# Designing an antibody Fv against a Pseudomonas AraC regulator

The target is an AraC family transcriptional regulator from an unclassified Pseudomonas.

Target sequence: MDTGNAQSDLPAIRLSAWQLCRAKQLIEAHLDEPLSIAWLARECSLSRCHFSCAFHGSTGVSPHQWLTRARLARARNLLLAGNSVAAVACACGFNDQAHFARVFSRWQGLAPSRWRSAQQLDG

Starting Fv, numbered sequentially along each chain: VH: EVQLVESGGGLVQPGGSLRLSCATSGYTVGNYRSHWMRQAPGKGLEWVAGIGINGVDTSYADSVKGRFTISVDKSKNTLYLQMNSLRAEDTAVYYCARDGNNGRGGFYTGPDVWGQGTLVTVSS VL: DIQMTQSPSSLSASVGDRVTITCRASQDIYHELNWYQQKPGKAPKLLIYYADSLQSGVPSRFSGSGSGTDYTLTISSLQPEDFATYYCQQDDRLPLTFGAGTKVEIK

Backbone model:
Amino acid sequence: MDTGNAQSDLPAIRLSAWQLCRAKQLIEAHLDEPLSIAWLARECSLSRCHFSCAFHGSTGVSPHQWLTRARLARARNLLLAGNSVAAVACACGFNDQAHFARVFSRWQGLAPSRWRSAQQLDG
Amino acid sequence: EVQLVESGGGLVQPGGSLRLSCATSGYTVGNYRSHWMRQAPGKGLEWVAGIGINGVDTSYADSVKGRFTISVDKSKNTLYLQMNSLRAEDTAVYYCARDGNNGRGGFYTGPDVWGQGTLVTVSS
Amino acid sequence: DIQMTQSPSSLSASVGDRVTITCRASQDIYHELNWYQQKPGKAPKLLIYYADSLQSGVPSRFSGSGSGTDYTLTISSLQPEDFATYYCQQDDRLPLTFGAGTKVEIK
């Protein structure tokens, strides 16, 4: 019998340890190109909705948030290595440098080039 | 628990001034972008002003630019909106909101927590 | 400024119905689209961020989709507590801008 309102009392669904590891690996392998959440779900033998809920249950964040965090971690490393902002945007899966700069600024607090300058040692 | 509580609303004459306060708790206000939004009676939502992390990079809607000032007092964990030269069209419920970058994991959700609002009425 | 065109302005539906609300941006907003629910006398509540990501504590009957300029909020099975006004809001650039709202009335 379907009660219709009991699901908030159930434990959060989660990915298996293997599914979580595979999802993270696939995200990391595709940072520089478009990545479909539906495709990730299929690789874990789950529907898109189930995957997104389970990924959130396992990590506390959405697959999109995880991907963006991973892309920006790579972006920070590439900026510190001296790459141009345009090259970094492309390497991190952004085909629009202005969009990359807005995303980076929201997450890091400063525009990419200003953030890089701020990472120099303070006297 | 994250909470934002607005205060300082009231009745004011055109040309007058009012300062709104947004007392925040459950997080450090300086680690997040913050916004003021407003909603005229029976109308939709409108963004008014924003302030970036560390209290810099202020921005304003064209309708309030030069008249309103957003600021943060980190020691009081409080966001402010100073409203000068008020007009009848500024009559609205004013909401403060936290922008969801939490500073720890770099995750962003946009304006995710709003206060309950404070009414500002500008009337002669 | 990015204009957000939301439709319909209002709708009536029965409990259990599938409800779809659309939002069109005047230019590409790169998935930076949030959905809010607002009940009378209450502050807006974030439902969906980044076009399709469900905010913590929001029931799974709510979902978002879309890309580019065209975005959709779907309520898969309308419940009595979903009577509210819904707003889209672009988060790509300042000024932040909202759709005009969709009032959902339950028969």

All structures and binding effects described here are inferred by computation rather than measured.

## The light chain loops and CDR-H3

What happens with heavy R104G and light H31Y/E32Y/Y50F?

This design is predicted to bind more tightly than the start and becomes the incumbent, on which further changes are made. Light Y32 trades the glutamate's salt bridge to target R106 for contact with target V103 and W107, hydrogen-bonding to the latter, while light D91 takes up a bridge to R106. Light Y31 rests against target H64, which the histidine only grazes, and light F50 reaches target Q65 as well as H64. Heavy 104 has no stable contact either way. Broader aromatic packing plausibly helps, though no change is isolated.

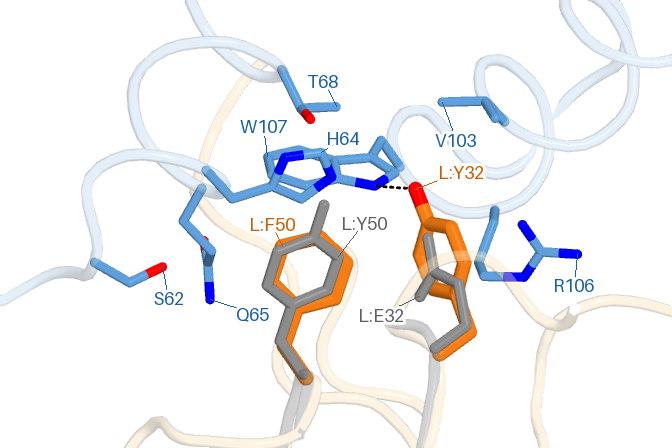
Light E32Y/Y50F near target H64, V103 and W107, with the old binder overlaid on the new pose, old side chains gray, new ones orange and target residues blue. In every panel, a dashed line is a polar contact in that particular model; the discussion ignores those that don't recur across predictions.

How does heavy G106Y/Y108V with light Y49W fare?

It is predicted to bind much more weakly, and the incumbent stays. The design cannot be reliably placed on the target, so only the old contacts offer clues. Heavy Y108 lies against target W107, which a short valine may not reach. Heavy G106 and light Y49 skim target W107 and Q65 respectively, where extra bulk could crowd the interface.

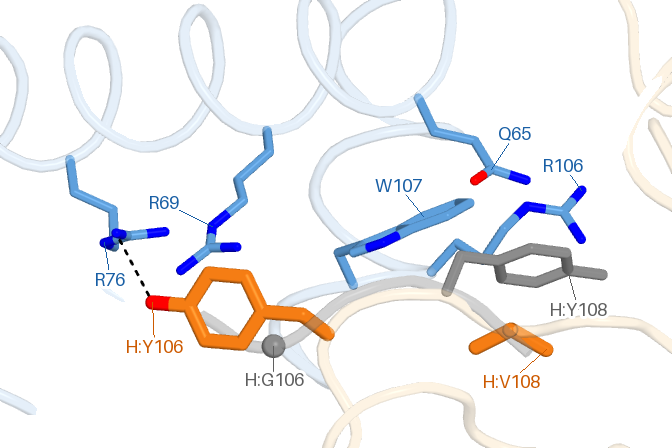
Heavy G106Y/Y108V near target Q65, R69 and W107.

What about heavy N31D/N102K/F107M/T109V?

Binding is predicted to be tighter, making this the incumbent. Heavy F107 contacts target V61, Q65, W66, R69 and W107, whereas methionine retains only V61. The other changed positions have no lasting contact before or after. A backbone hydrogen bond appears between heavy G104 and target W107, suggesting that the loop settles differently.

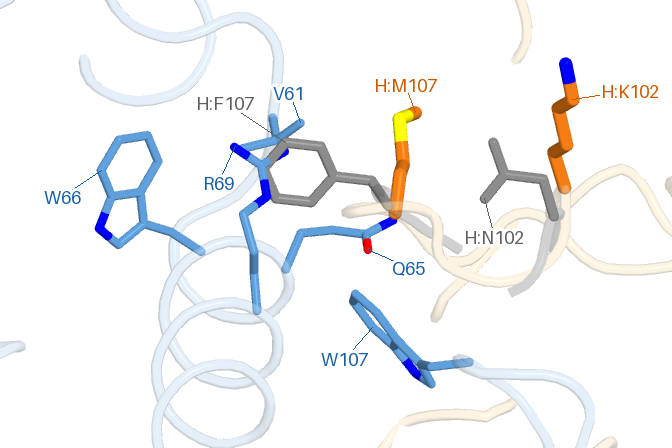
Heavy N102K/F107M with target V61, Q65, R69 and W107.

## Around the target's arginines and H64

What do heavy D57E/K102R and light D92N do?

The design is predicted to bind far more weakly and is dropped. Its placement is uncertain, but the incumbent has salt bridges from heavy D57 to target R114 and from light D92 to target R102. Asparagine removes the charge, and the longer glutamate may misalign it. Heavy K102 has no regular partner to lose.

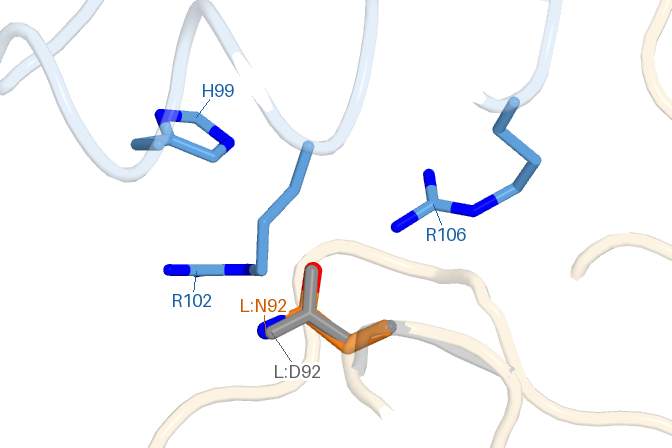
Light D92N, overlaid on the incumbent's pose, near target R102 and R106.

How does heavy G104Q with light Y31L/F50L/D91Y compare?

Predicted binding is much weaker, and no dependable structure emerges. Leucines replace the flat rings lying against target H64. Larger side chains also arrive at heavy G104 and light D91, whose backbones bond to target W107 and R106 respectively. Either lost packing or crowding could be responsible.

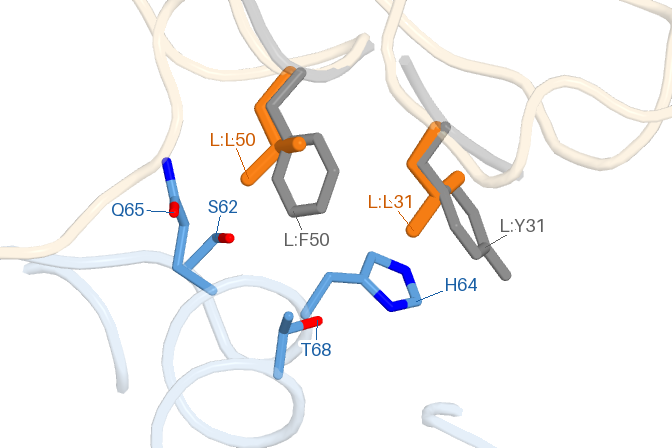
Light Y31L/F50L, overlaid on the incumbent's pose, near target H64 and Q65.

What follows from light Y30W/Y49L/F50L/D92A?

This Fv is predicted to bind far more weakly, with its position unresolved. Tryptophan lacks the hydroxyl of light Y30, a residue that hydrogen-bonds to target N95 and leans on H99. Alanine cannot form the salt bridge to target R102, and the leucines remove rings beside target H64 and Q65.

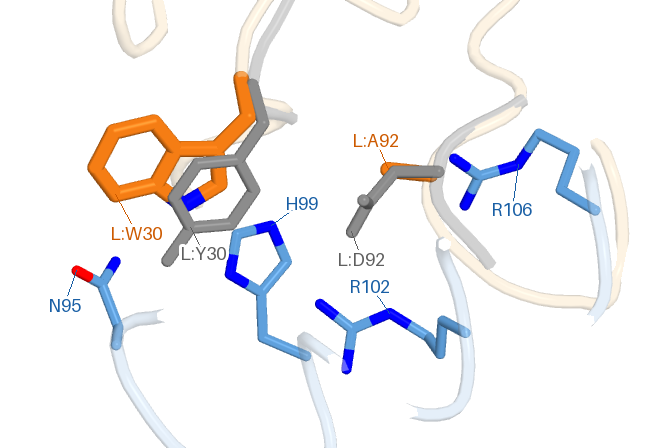
Light Y30W/D92A, overlaid on the incumbent's pose, near target N95, H99 and R102.

And heavy R33W with light Y31H/Y49W?

Much weaker binding is predicted, and the new contacts are unknown. Heavy R33 only brushes target R106, as light Y49 does target Q65, so tryptophan may be too bulky at either site. Restoring light H31 may also loosen the contact with target H64.

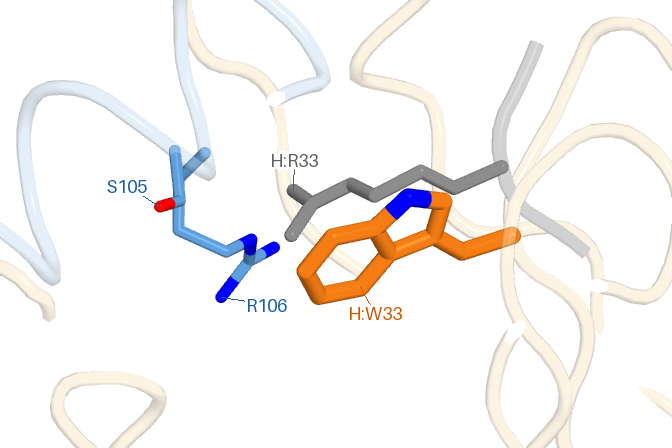
Heavy R33W near target S105 and R106.

What comes of heavy M107R/Y108Q and light Y32L/F50Y?

The result is predicted to bind far more weakly and has no trustworthy placement. In the incumbent, heavy Y108 and light Y32 both engage target R106 and W107, and this design removes both rings. It also puts a charge where heavy M107 meets target V61 and returns a hydroxyl to light 50, beside target H64.

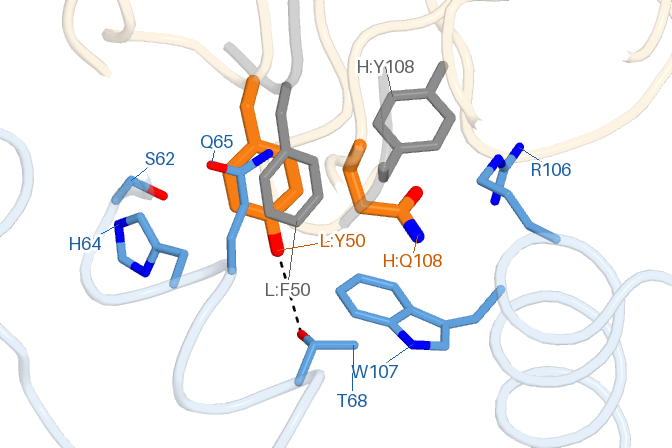
Heavy Y108Q and light F50Y near target H64, Q65, R106 and W107.

## CDR-H2 and target G109 to R114

What is the effect of heavy I53V/N54Y with light L94T?

The design is predicted to bind more tightly and takes over as the incumbent. Heavy V53 nestles against target G109, which isoleucine only grazes, and heavy Y54 reaches target L110, where asparagine has no steady hold. Light 94 stays unengaged. The added nonpolar contact may outweigh the loss of heavy N101's bond to the target R106 backbone and heavy M107's packing against target V61.

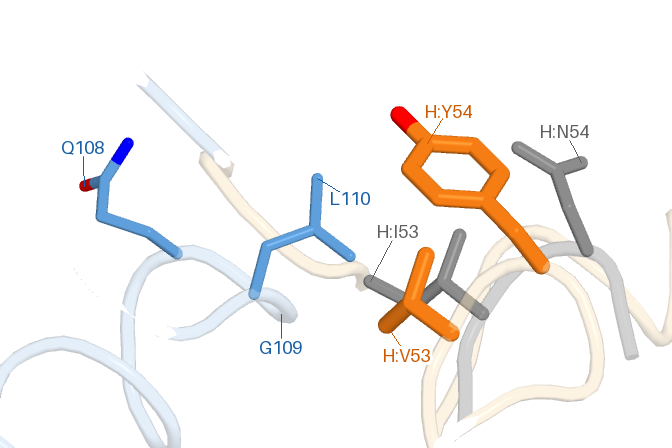
Heavy I53V/N54Y near target Q108, G109 and L110.

Where does heavy D57P with light Y31F/S53G lead?

It is predicted to bind much more weakly than the new incumbent. Proline loses the salt bridge to target R114. Light F31 still lies against target H64 but cannot make tyrosine's hydrogen bond, and light G53 gives up faint contact with target S62 and Q65. The missing polar bonds are a likely explanation.

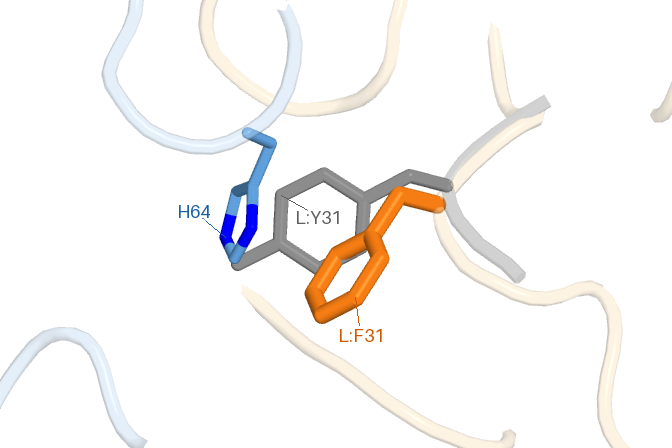
Light Y31F beside target H64.

## Around target R106 and W107

How do heavy G106F/Y108L and light D52G/D91E affect binding?

They are predicted to weaken it greatly, leaving the complex undefined. In the incumbent, the backbones of heavy G106, heavy Y108 and light D91 bond to target R69, Q65 and R106 respectively. New side chains could displace those backbones, and leucine removes the ring against target R106 and W107. Light D52 has only glancing contact with target S62.

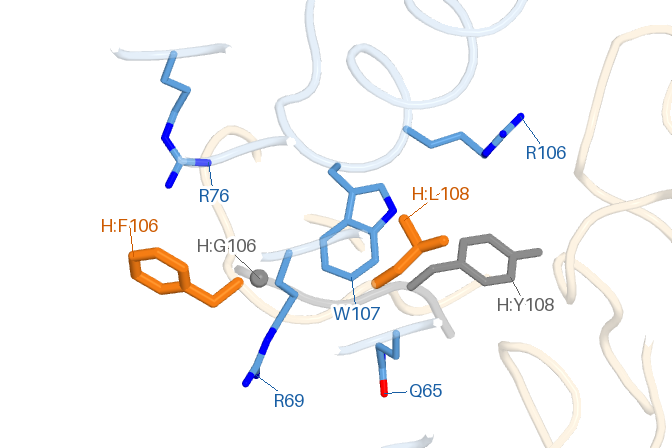
Heavy G106F/Y108L near target Q65, R69, R106 and W107.

What about heavy M107H with light Y32L/D91Y?

This combination is predicted to bind far more weakly, and its contacts cannot be assigned. Leucine cannot reproduce light Y32's hydrogen bond to target W107, while light Y91 replaces a small acid beside target R106. Heavy M107 is only loosely engaged, so its contacts explain little.

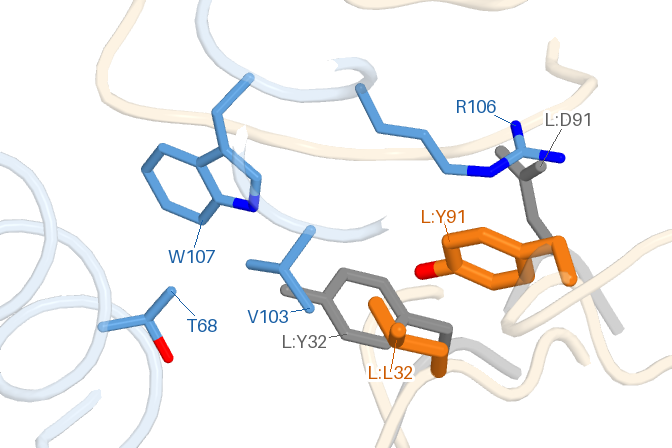
Light Y32L/D91Y near target V103, R106 and W107.

## The target's H64 and G109 patches

What does light Y30L/Y31N/D52L/S56D bring?

Binding is predicted to be much weaker. Light L30 keeps contact with target H99 but loses the bond to N95, whereas light N31 keeps the bond to target H64 but loses the packing. Light 52 and 56 remain peripheral. The Fv shifts, gaining contact at target G109 and L110 while losing the backbone bonds from heavy G104 and G106 to target W107 and R69. Tyrosine's combination of ring and hydroxyl may matter here.

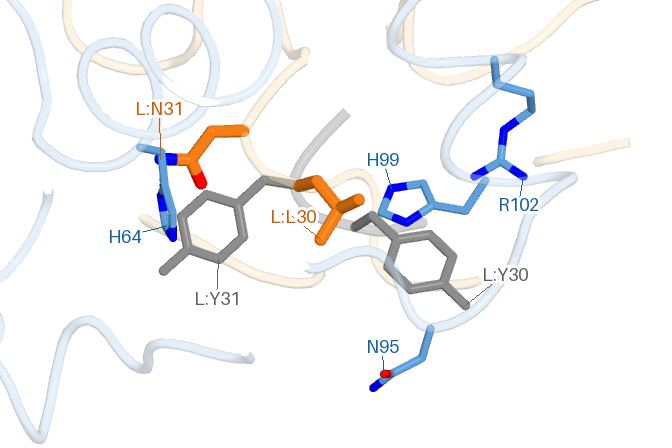
Light Y30L/Y31N near target H64, N95 and H99.

How does heavy V53A with light Y31V/F50L/S53L do?

It is predicted to bind far more weakly. Heavy A53 falls short of target G109, light V31 loses the hydrogen bond to target H64, and light L50 no longer reaches target W107. The backbone bonds of heavy G104 and G106 also disappear. Gains, including light L53 against target S62 and Q65 and heavy M107 against target R69 and W107, apparently do not compensate.

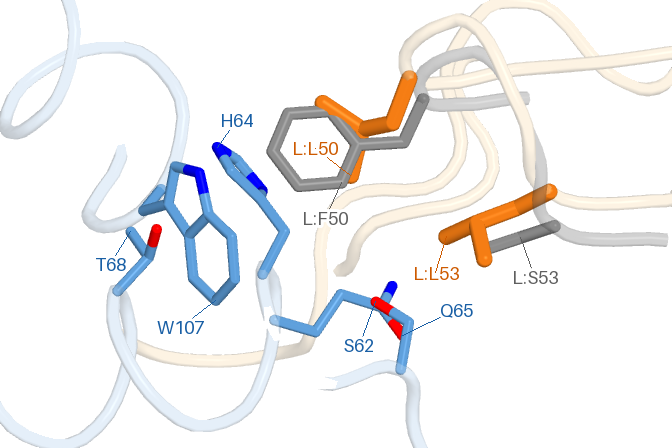
Light F50L/S53L near target S62, H64, Q65 and W107.

What happens with heavy V53L/V56W/G106L and light Y31S?

The design is predicted to bind more weakly, so the incumbent stands. Heavy L53 retains target G109, heavy W56 makes fuller contact with target L110 and R114, and heavy L106 adds packing to its backbone bond with target R69. However, light S31 scarcely reaches target H64, and heavy G104 loses its bond to target W107. These losses may outweigh the added surface.

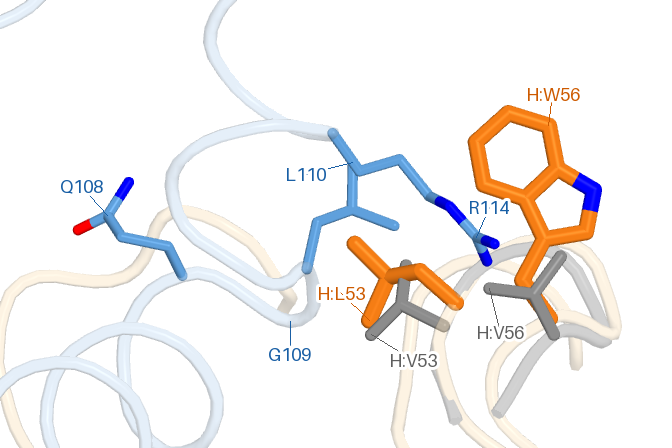
Heavy V53L/V56W near target G109, L110 and R114.

## The whole interface

The best design overall carries heavy N31D/I53V/N54Y/N102K/R104G/F107M/T109V and light H31Y/E32Y/Y50F/L94T. It is predicted to bind much more tightly than the start, with a confidently modelled interface.

Final sequence: VH: EVQLVESGGGLVQPGGSLRLSCATSGYTVGDYRSHWMRQAPGKGLEWVAGIGVYGVDTSYADSVKGRFTISVDKSKNTLYLQMNSLRAEDTAVYYCARDGNKGGGGMYVGPDVWGQGTLVTVSS VL: DIQMTQSPSSLSASVGDRVTITCRASQDIYYYLNWYQQKPGKAPKLLIYFADSLQSGVPSRFSGSGSGTDYTLTISSLQPEDFATYYCQQDDRTPLTFGAGTKVEIK

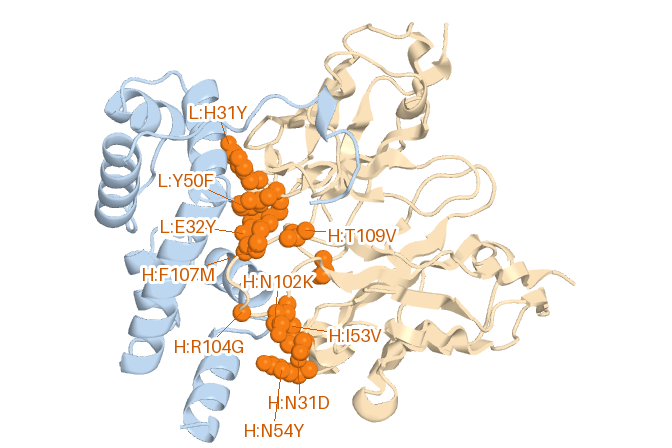
The final complex, with the target pale blue, the binder pale orange and side chains that differ from the start as orange spheres.

What does this target want from a binder?

The predictions favor light chain aromatics: tyrosines at 30, 31 and 32, which combine packing with hydrogen bonds to target N95, H64 and W107, and phenylalanine at 50. They favor aspartates at heavy 57 and light 92, opposite target R114 and R102, and at light 91, beside target R106. Heavy V53 and Y54 suit the nonpolar patch at target G109 and L110, while heavy G104, G106 and Y108 supply backbone bonds, with Y108's ring against target R106 and W107.

The predictions disfavor designs that swap the light chain rings or heavy Y108 for smaller side chains, replace those aspartates, or add packing at the expense of CDR-H3's backbone bonds. Because every design combines changes, each preference at a single position remains an inference.